# Reshaping a minibinder against a Saganbacteria nucleotidyltransferase domain

The target is a polymerase beta nucleotidyltransferase domain-containing protein from Saganbacteria, possibly just one domain of it: MRSAMIADEKTIKNSIEFIKDKISPEKIYLFGSYAKGNPTAASDLDFLIIKTTTLPKHKRAWPLYSLDKSKKIGFPIGIDFIVYTPEEFNIQINEPNSLAGEVARTGKLLYERK

The starting design is a 78-residue helical minibinder: SMSDAEKLERARQLMRKQGMPEEIIDELVRATPPAALLEAFELLDGGRGEEAIRRYSSPEYAKLKYYLQVAVKNLRRQ

A model of the two together, with the target as the first chain:
Amino acid sequence: MRSAMIADEKTIKNSIEFIKDKISPEKIYLFGSYAKGNPTAASDLDFLIIKTTTLPKHKRAWPLYSLDKSKKIGFPIGIDFIVYTPEEFNIQINEPNSLAGEVARTGKLLYERK
Amino acid sequence: SMSDAEKLERARQLMRKQGMPEEIIDELVRATPPAALLEAFELLDGGRGEEAIRRYSSPEYAKLKYYLQVAVKNLRRQ
């Protein structure tokens, strides 16, 4: 069974506002198939979020999986949230097989605080 | 053996250790038998999250399975 839904610009905008409200990030990147312009109905929305935090990596994204996520975003299928600190992103950006490197090549900066 | 209340208290501690918000913890407690919650989050805490997902794949555990999958994904992506 496949999802009947490909996310549109409104869904991406709602996701940005949701992420901002939940964790107040420095930056939000879109990456993966949506950033490349070739999503399918099975594609997850993929966000790399840059947030200064002392939390260990595995705890950072939990606030984004709140019970109101689907209602606020209006997107019933998979959304992936990955949270790096600015330092982690900057260290990894030049690694050819890293997520930060992929985001630098094919991602889209959707939000930057200021 | 542990009472249901004792199982729930320990399961809540393990869920908080993962960083799970209280609203999600409360939802899982409402939806999931205490023994299942405790076993699943003990397995996850011991690095056996994929085993927890396999054990709780029946439709009656759909919410538990979903949040176990989130937890495993969060642990891997770092």

The site spans a largely helical stretch of the target, including His58, Trp62, Tyr65 and Leu67, and a neighboring strand carrying Asp80 and Ile82. The binder approaches with helices 1 and 2, the loop between them, and helix 5. All structures and outcomes here come from computational prediction, and no binding was measured. Each step is compared with the parent sequence, the best design up to that point.

## 1. Gly19His + Glu27Ser

Binder Gly19, in the loop, grazes target Lys59 and Trp62, while Glu27 rests on target Leu67. Predicted affinity falls. His19 packs against Lys59 and hydrogen-bonds to it, and Ser27 still reaches Leu67. The contacts do not explain the loss, though the loop may need glycine's flexibility.

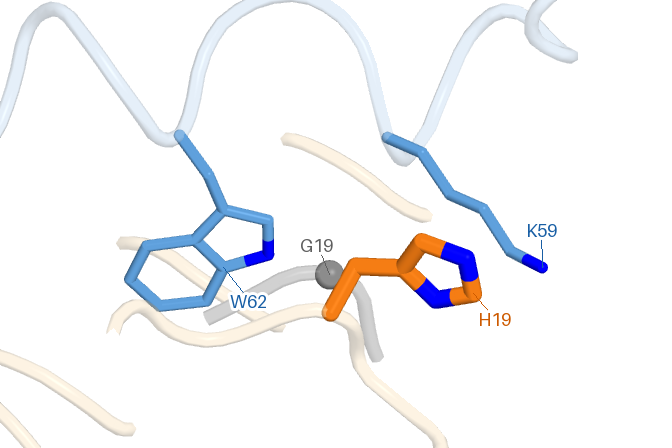
Gly19His beside target Lys59 and Trp62, with the old side chain gray, the new one orange and target residues blue. The close-ups each come from a single predicted structure, whose polar contacts are dashed; the text follows the consensus of the predictions, so the two can differ.

## 2. Met20Gln + Glu27Thr

Binder Met20 lies against target Trp62, and Glu27 against target Leu67. The pair lowers predicted affinity. Both contacts persist, and binder Tyr67 gains a hydrogen bond to the backbone of target Tyr65. A polar amide may cover the indole less favorably than methionine, but Thr27 could share the blame.

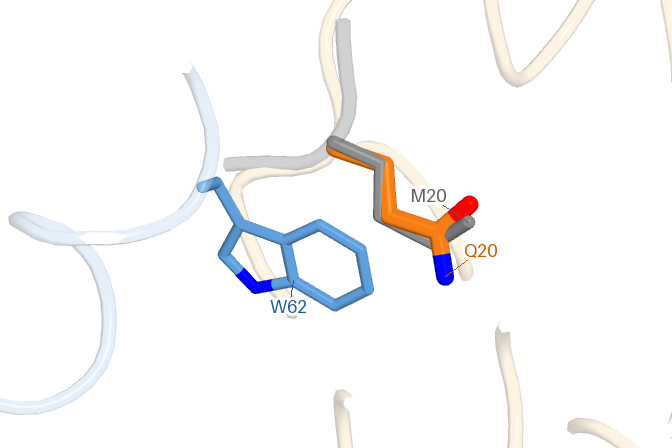
Met20Gln with target Trp62.

## 3. Lys17Glu + Asn74Tyr

Binder Lys17 only brushes target His58 and Lys59, and Asn74 packs on His58. Predicted affinity is essentially unchanged. Glu17 stays peripheral, while Tyr74 lies against target Tyr65 and Asp80. Binder Pro21 and Lys63 pick up packing as Tyr67 and Arg77 lose some, so gains and losses may cancel. The starting design remains the parent sequence.

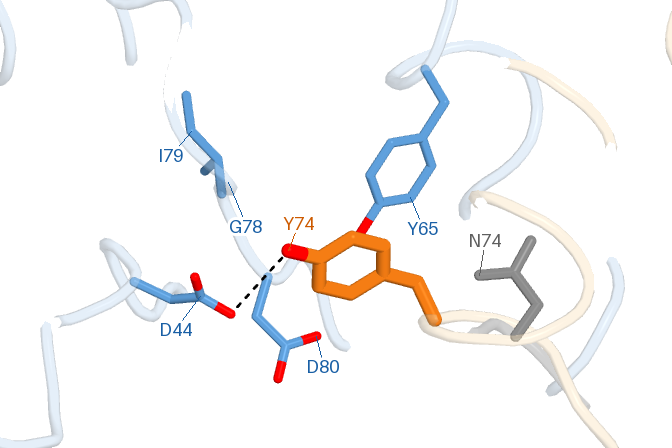
Asn74Tyr near target Tyr65, Ile79 and Asp80, with the old binder laid onto the new pose.

## 4. Leu38Phe + Asn74Leu

Binder Leu38, in helix 3, has no lasting contact with the target, whereas Asn74 sits on target His58. Here predicted affinity rises, and both substitutions are kept. Leu74 packs on target His58 and Trp62, and binder Lys73 gains a hydrogen bond to target Tyr65. A nonpolar side chain among these rings is the likelier explanation, although Phe38, still without steady contact, could act through the fold.

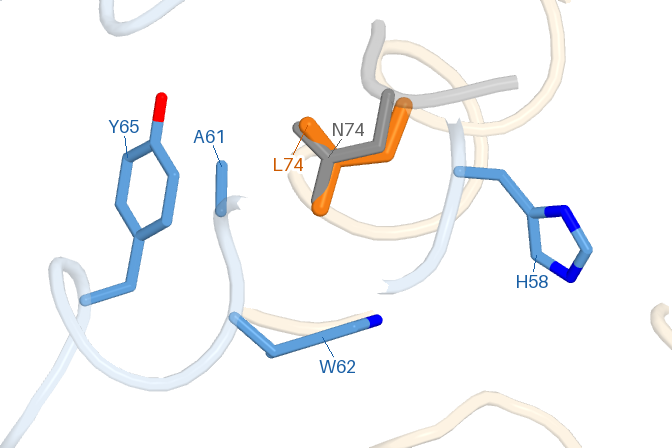
Asn74Leu among target His58, Ala61, Trp62 and Tyr65.

## 5. Ile24Val + Leu75His

In the parent sequence, Ile24 touches target Trp62 and Ser66, and Leu75 touches target His58. Predicted affinity falls. His75 keeps its partner, but Val24 no longer holds steady contact with the target. Removing a methyl group probably leaves it too short, and the more polar His75 may add to the cost.

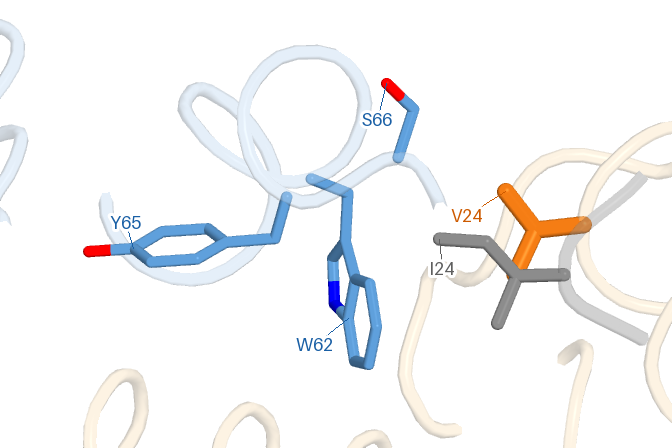
Ile24Val beside target Trp62, Tyr65 and Ser66.

## 6. Gln18Leu + Gln78Arg

Binder Gln18 hydrogen-bonds through its backbone to target Trp62, and the terminal Gln78 leans on target His58. The result is a rise in predicted affinity, making this the parent sequence. Both contacts remain, and binder Tyr67 gains a hydrogen bond to the backbone of target Leu67. Neither new side chain finds a new partner, so the source of the gain is unclear.

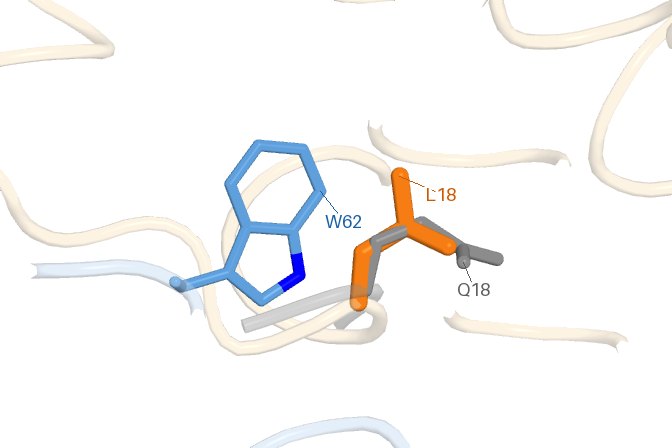
Gln18Leu with target Trp62.

## 7. Met20Arg + Lys63Arg

Binder Met20 covers target Trp62, while Lys63 in helix 5 contacts target Leu67. Predicted affinity drops. Arg20 stays on the indole, and Arg63 adds a salt bridge to target Asp68. However, binder Glu27 leaves Leu67 for a hydrogen bond to target Ser66, close to the like-charged Asp68, and binder Lys17 and Lys73 lose contacts. As in step 2, a polar replacement for Met20 is a plausible cause.

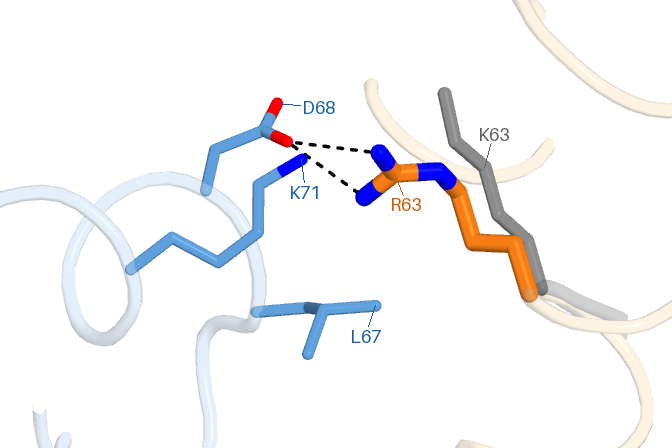
Lys63Arg near target Leu67, Asp68 and Lys71.

## 8. Met20Trp + Val70Trp

Binder Met20 and Val70 both pack on target Trp62, and Val70 also meets target Tyr65. Predicted affinity falls sharply. The complex cannot be modelled with confidence, so no new contacts can be assigned. The added bulk probably overfills the space around Trp62, at either position or both.

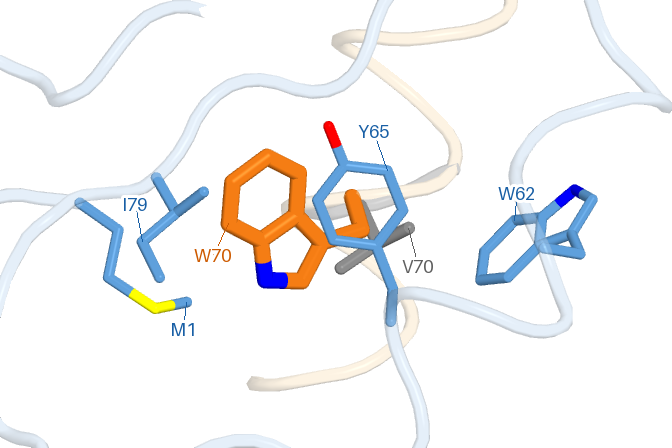
Val70Trp with target Trp62, Tyr65 and Ile79.

## 9. Pro21Phe + Tyr67Asp

Binder Pro21 rests on target Trp62 and Pro63. Binder Tyr67 packs on target Leu67 and hydrogen-bonds to its backbone. A large fall in predicted affinity follows. Phe21 retains only Pro63, while Asp67 gives up both interactions and merely skims Trp62. Aspartate is likely too short and polar to replace the ring, and losing proline may also loosen the loop.

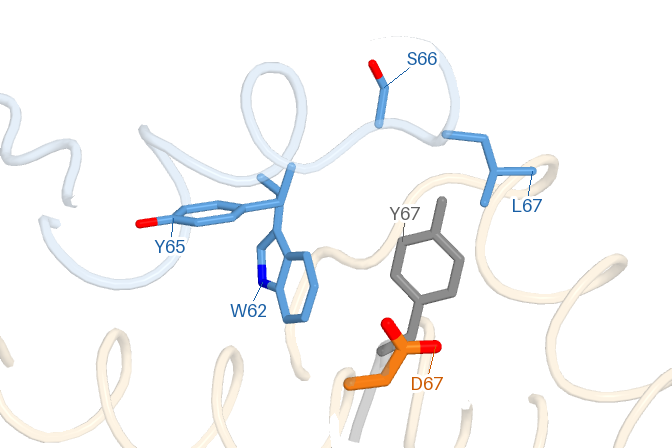
Tyr67Asp beside target Trp62, Tyr65, Ser66 and Leu67.

## 10. Leu74Ile + Arg77Phe

Binder Leu74 now contacts target Trp62 and Tyr65. Arg77 engages the target strand through a salt bridge to Asp80, a hydrogen bond to the Phe81 backbone and packing on Ile82. Predicted affinity falls steeply. Ile74 keeps its neighbors and adds target His58, but Phe77 can only pack on Asp80 and Ile82. Losing arginine's polar interactions is the likeliest cause, though binder Lys17, Pro21 and Glu27 also shed contacts.

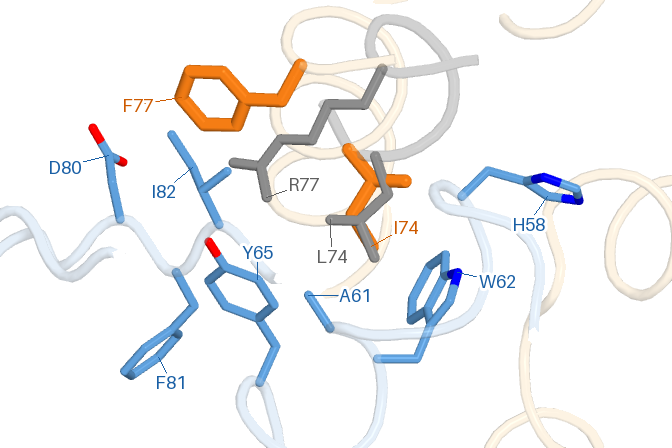
Arg77Phe and Leu74Ile with target His58, Trp62, Tyr65, Asp80, Phe81 and Ile82.

## 11. Val70Met + Leu75Phe

Binder Val70 sits against target Trp62 and Tyr65, and Leu75 makes only glancing contact with target His58. This pair cuts predicted affinity substantially. The new residues have the same partners as the old, so the contacts offer no explanation. Position 70 may simply lack room for a longer side chain.

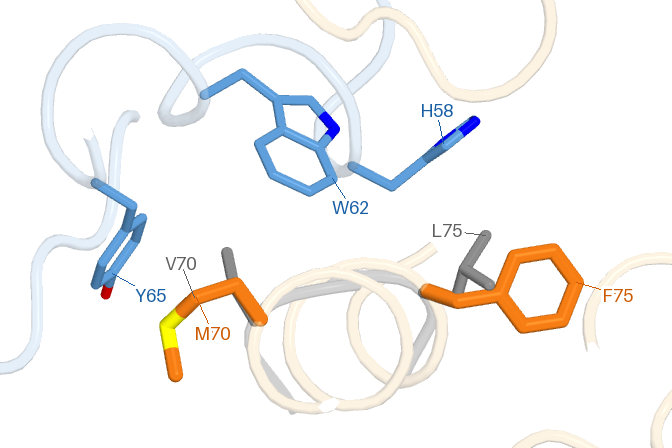
Val70Met against target Trp62 and Tyr65.

## 12. Val70Lys + Arg78Gln

Binder Val70 lies against target Trp62 and Tyr65, and Arg78 against target His58. Again predicted affinity falls a long way. Lys70 still meets both rings, but binder Tyr66 and Lys73 lose interactions with Tyr65, and Gln78 hardly reaches His58. Every larger residue tried at 70 accompanies a large loss, which suggests a tight fit, although each comes with a second substitution.

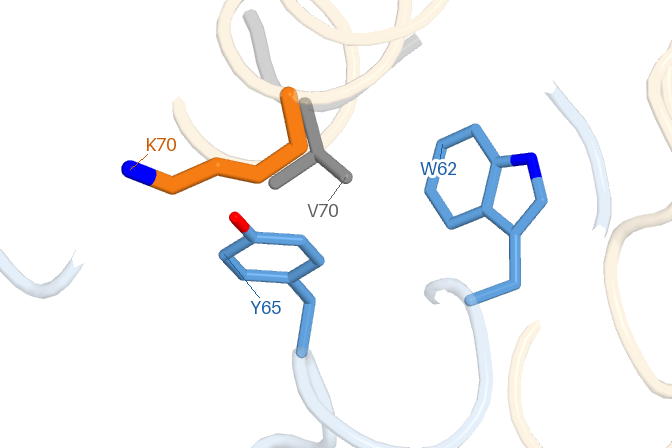
Val70Lys against target Trp62 and Tyr65.

## 13. Tyr66Lys + Lys73Arg

Binder Tyr66 packs on target Leu67 and hydrogen-bonds to the backbone of target Tyr65. Binder Lys73 lies along Tyr65 and forms a salt bridge with target Asp80. Predicted affinity declines. Lys66 has no stable partner, and Arg73 trades lysine's contacts for a hydrogen bond to the backbone of target Ile79. Either loss could matter, and conserving the charge at 73 does not conserve the salt bridge.

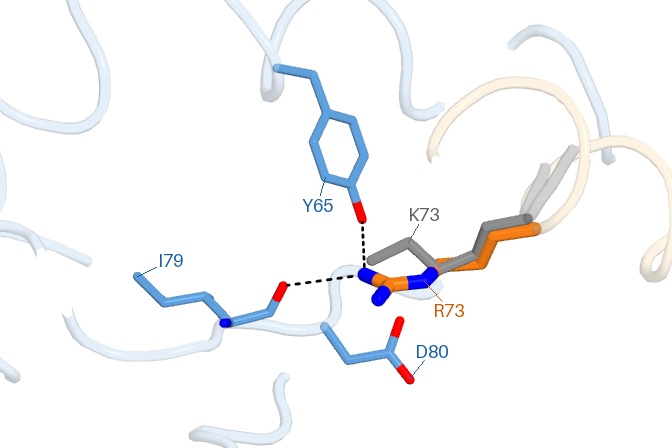
Lys73Arg near target Tyr65, Ile79 and Asp80.

## 14. Glu23Arg + Leu74Met

Binder Glu23 has no persistent contact in the parent sequence, while Leu74 packs on target Trp62 and Tyr65. Predicted affinity goes down. Met74 extends its reach to target His58 and Ala61, but Arg23 puts positive charge beside target Lys22, and binder Lys73 slips off Tyr65. Repulsion may outweigh the extra packing, or methionine may fit less well.

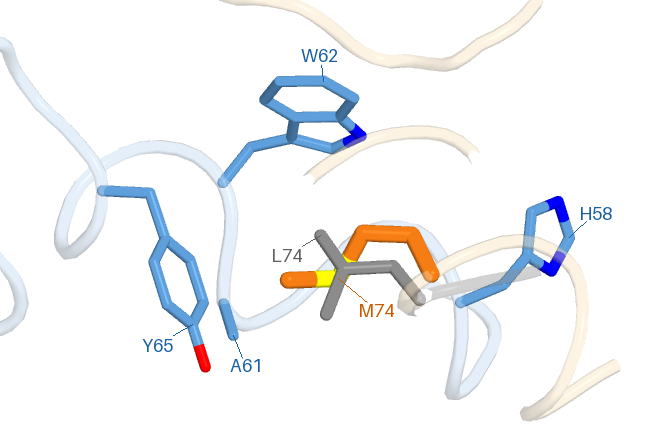
Leu74Met among target His58, Ala61, Trp62 and Tyr65.

## 15. Lys17Tyr + Leu18Ile

Binder Lys17 and Leu18 hydrogen-bond through their backbones to target Lys59 and Trp62, respectively. There is no appreciable change in predicted affinity, and the parent sequence stands. Both bonds survive, and Ile18 adds packing on Trp62. Reliance on backbone atoms probably explains the tolerance.

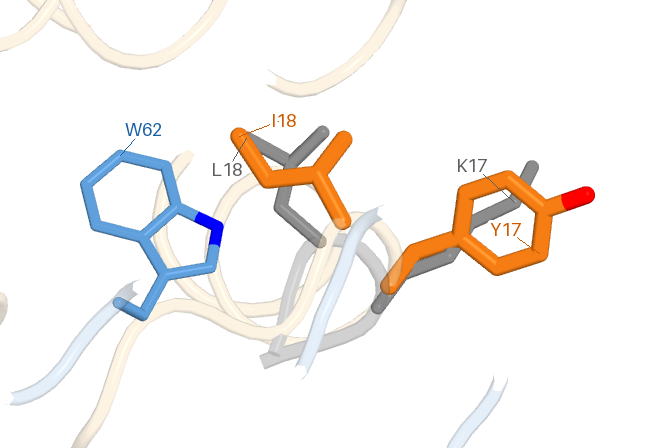
Leu18Ile and Lys17Tyr with target Trp62.

## 16. Lys63Arg + Tyr66Phe

Binder Lys63 and Tyr66 both touch target Leu67, and Tyr66 also hydrogen-bonds to the backbone of target Tyr65. Predicted affinity rises, and the pair is carried forward. Phe66 keeps the packing without the hydrogen bond, while Arg63 adds a salt bridge to target Asp68. Binder Glu23 pairs with target Lys22, and Glu27 leaves Leu67 to hydrogen-bond with target Ser66 and the Asp68 backbone.

This polar network may account for the gain. Step 7 put Arg63 into the same parent sequence, so the difference in outcome lies with Arg20, Phe66 or both.

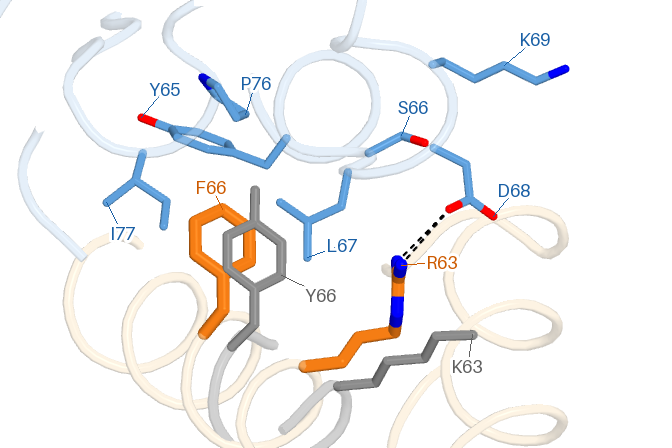
Tyr66Phe and Lys63Arg near target Tyr65, Ser66, Leu67 and Asp68.

## 17. Lys17Ala + Arg77Tyr

Binder Lys17 bonds through its backbone to target Lys59, and Arg77 holds target Asp80, Phe81 and Ile82. Predicted affinity falls. Ala17 preserves its hydrogen bond, but Tyr77 retains only the packing on Ile82, and binder Glu23, Ile24 and Glu27 lose contacts. As in step 10, the likely problem is that a neutral ring cannot replace arginine's polar interactions.

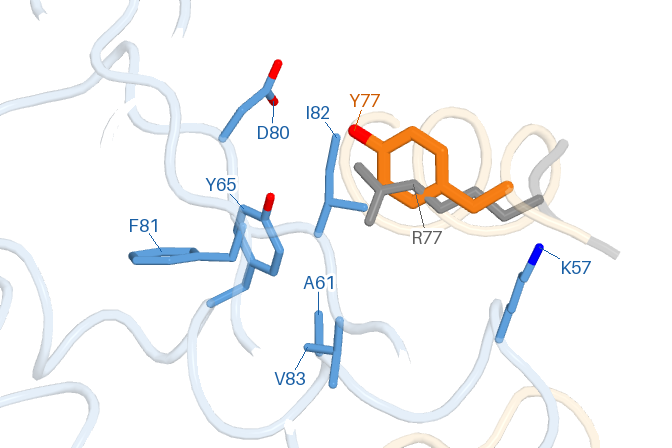
Arg77Tyr beside target Asp80, Phe81 and Ile82.

## The resulting design

The best design comes from step 16 and carries Gln18Leu + Leu38Phe + Lys63Arg + Tyr66Phe + Asn74Leu + Gln78Arg. Its predicted affinity is far above that of the starting design, and its interface is modelled with confidence.

The final sequence is: SMSDAEKLERARQLMRKLGMPEEIIDELVRATPPAALFEAFELLDGGRGEEAIRRYSSPEYARLKFYLQVAVKLLRRR

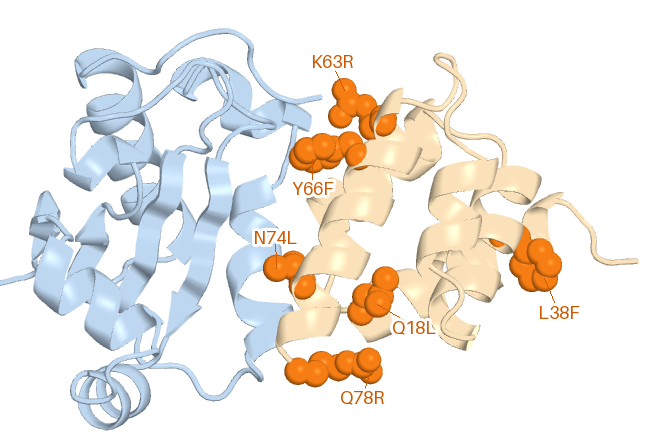
The final complex, with the target pale blue, the binder pale orange and side chains that differ from the start as orange spheres.

## What the predictions favor

Because substitutions come in pairs, these preferences are inferences. The predictions favor close nonpolar packing around target Trp62, supplied by binder Met20, Pro21, Ile24, Val70, Ala71 and Leu74. Position 70 appears to need a compact side chain, 24 the reach of isoleucine, and 74 does best with leucine. Against target Leu67, aromatic rings are favored at binder 66 and 67, with the hydroxyl dispensable at 66.

Complementary charges surround this core. Binder Lys73 and Arg77 pair with target Asp80, binder Arg30 and Arg63 with target Asp68, and binder Glu23 with target Lys22. Binder 17 and 18 contribute mainly backbone hydrogen bonds and tolerate some variation.

The predictions argue against enlarging binder position 70, making 20 polar, replacing the rings at 66 or 67 with charged residues, exchanging Arg77 for an aromatic, or placing positive charge near target Lys22.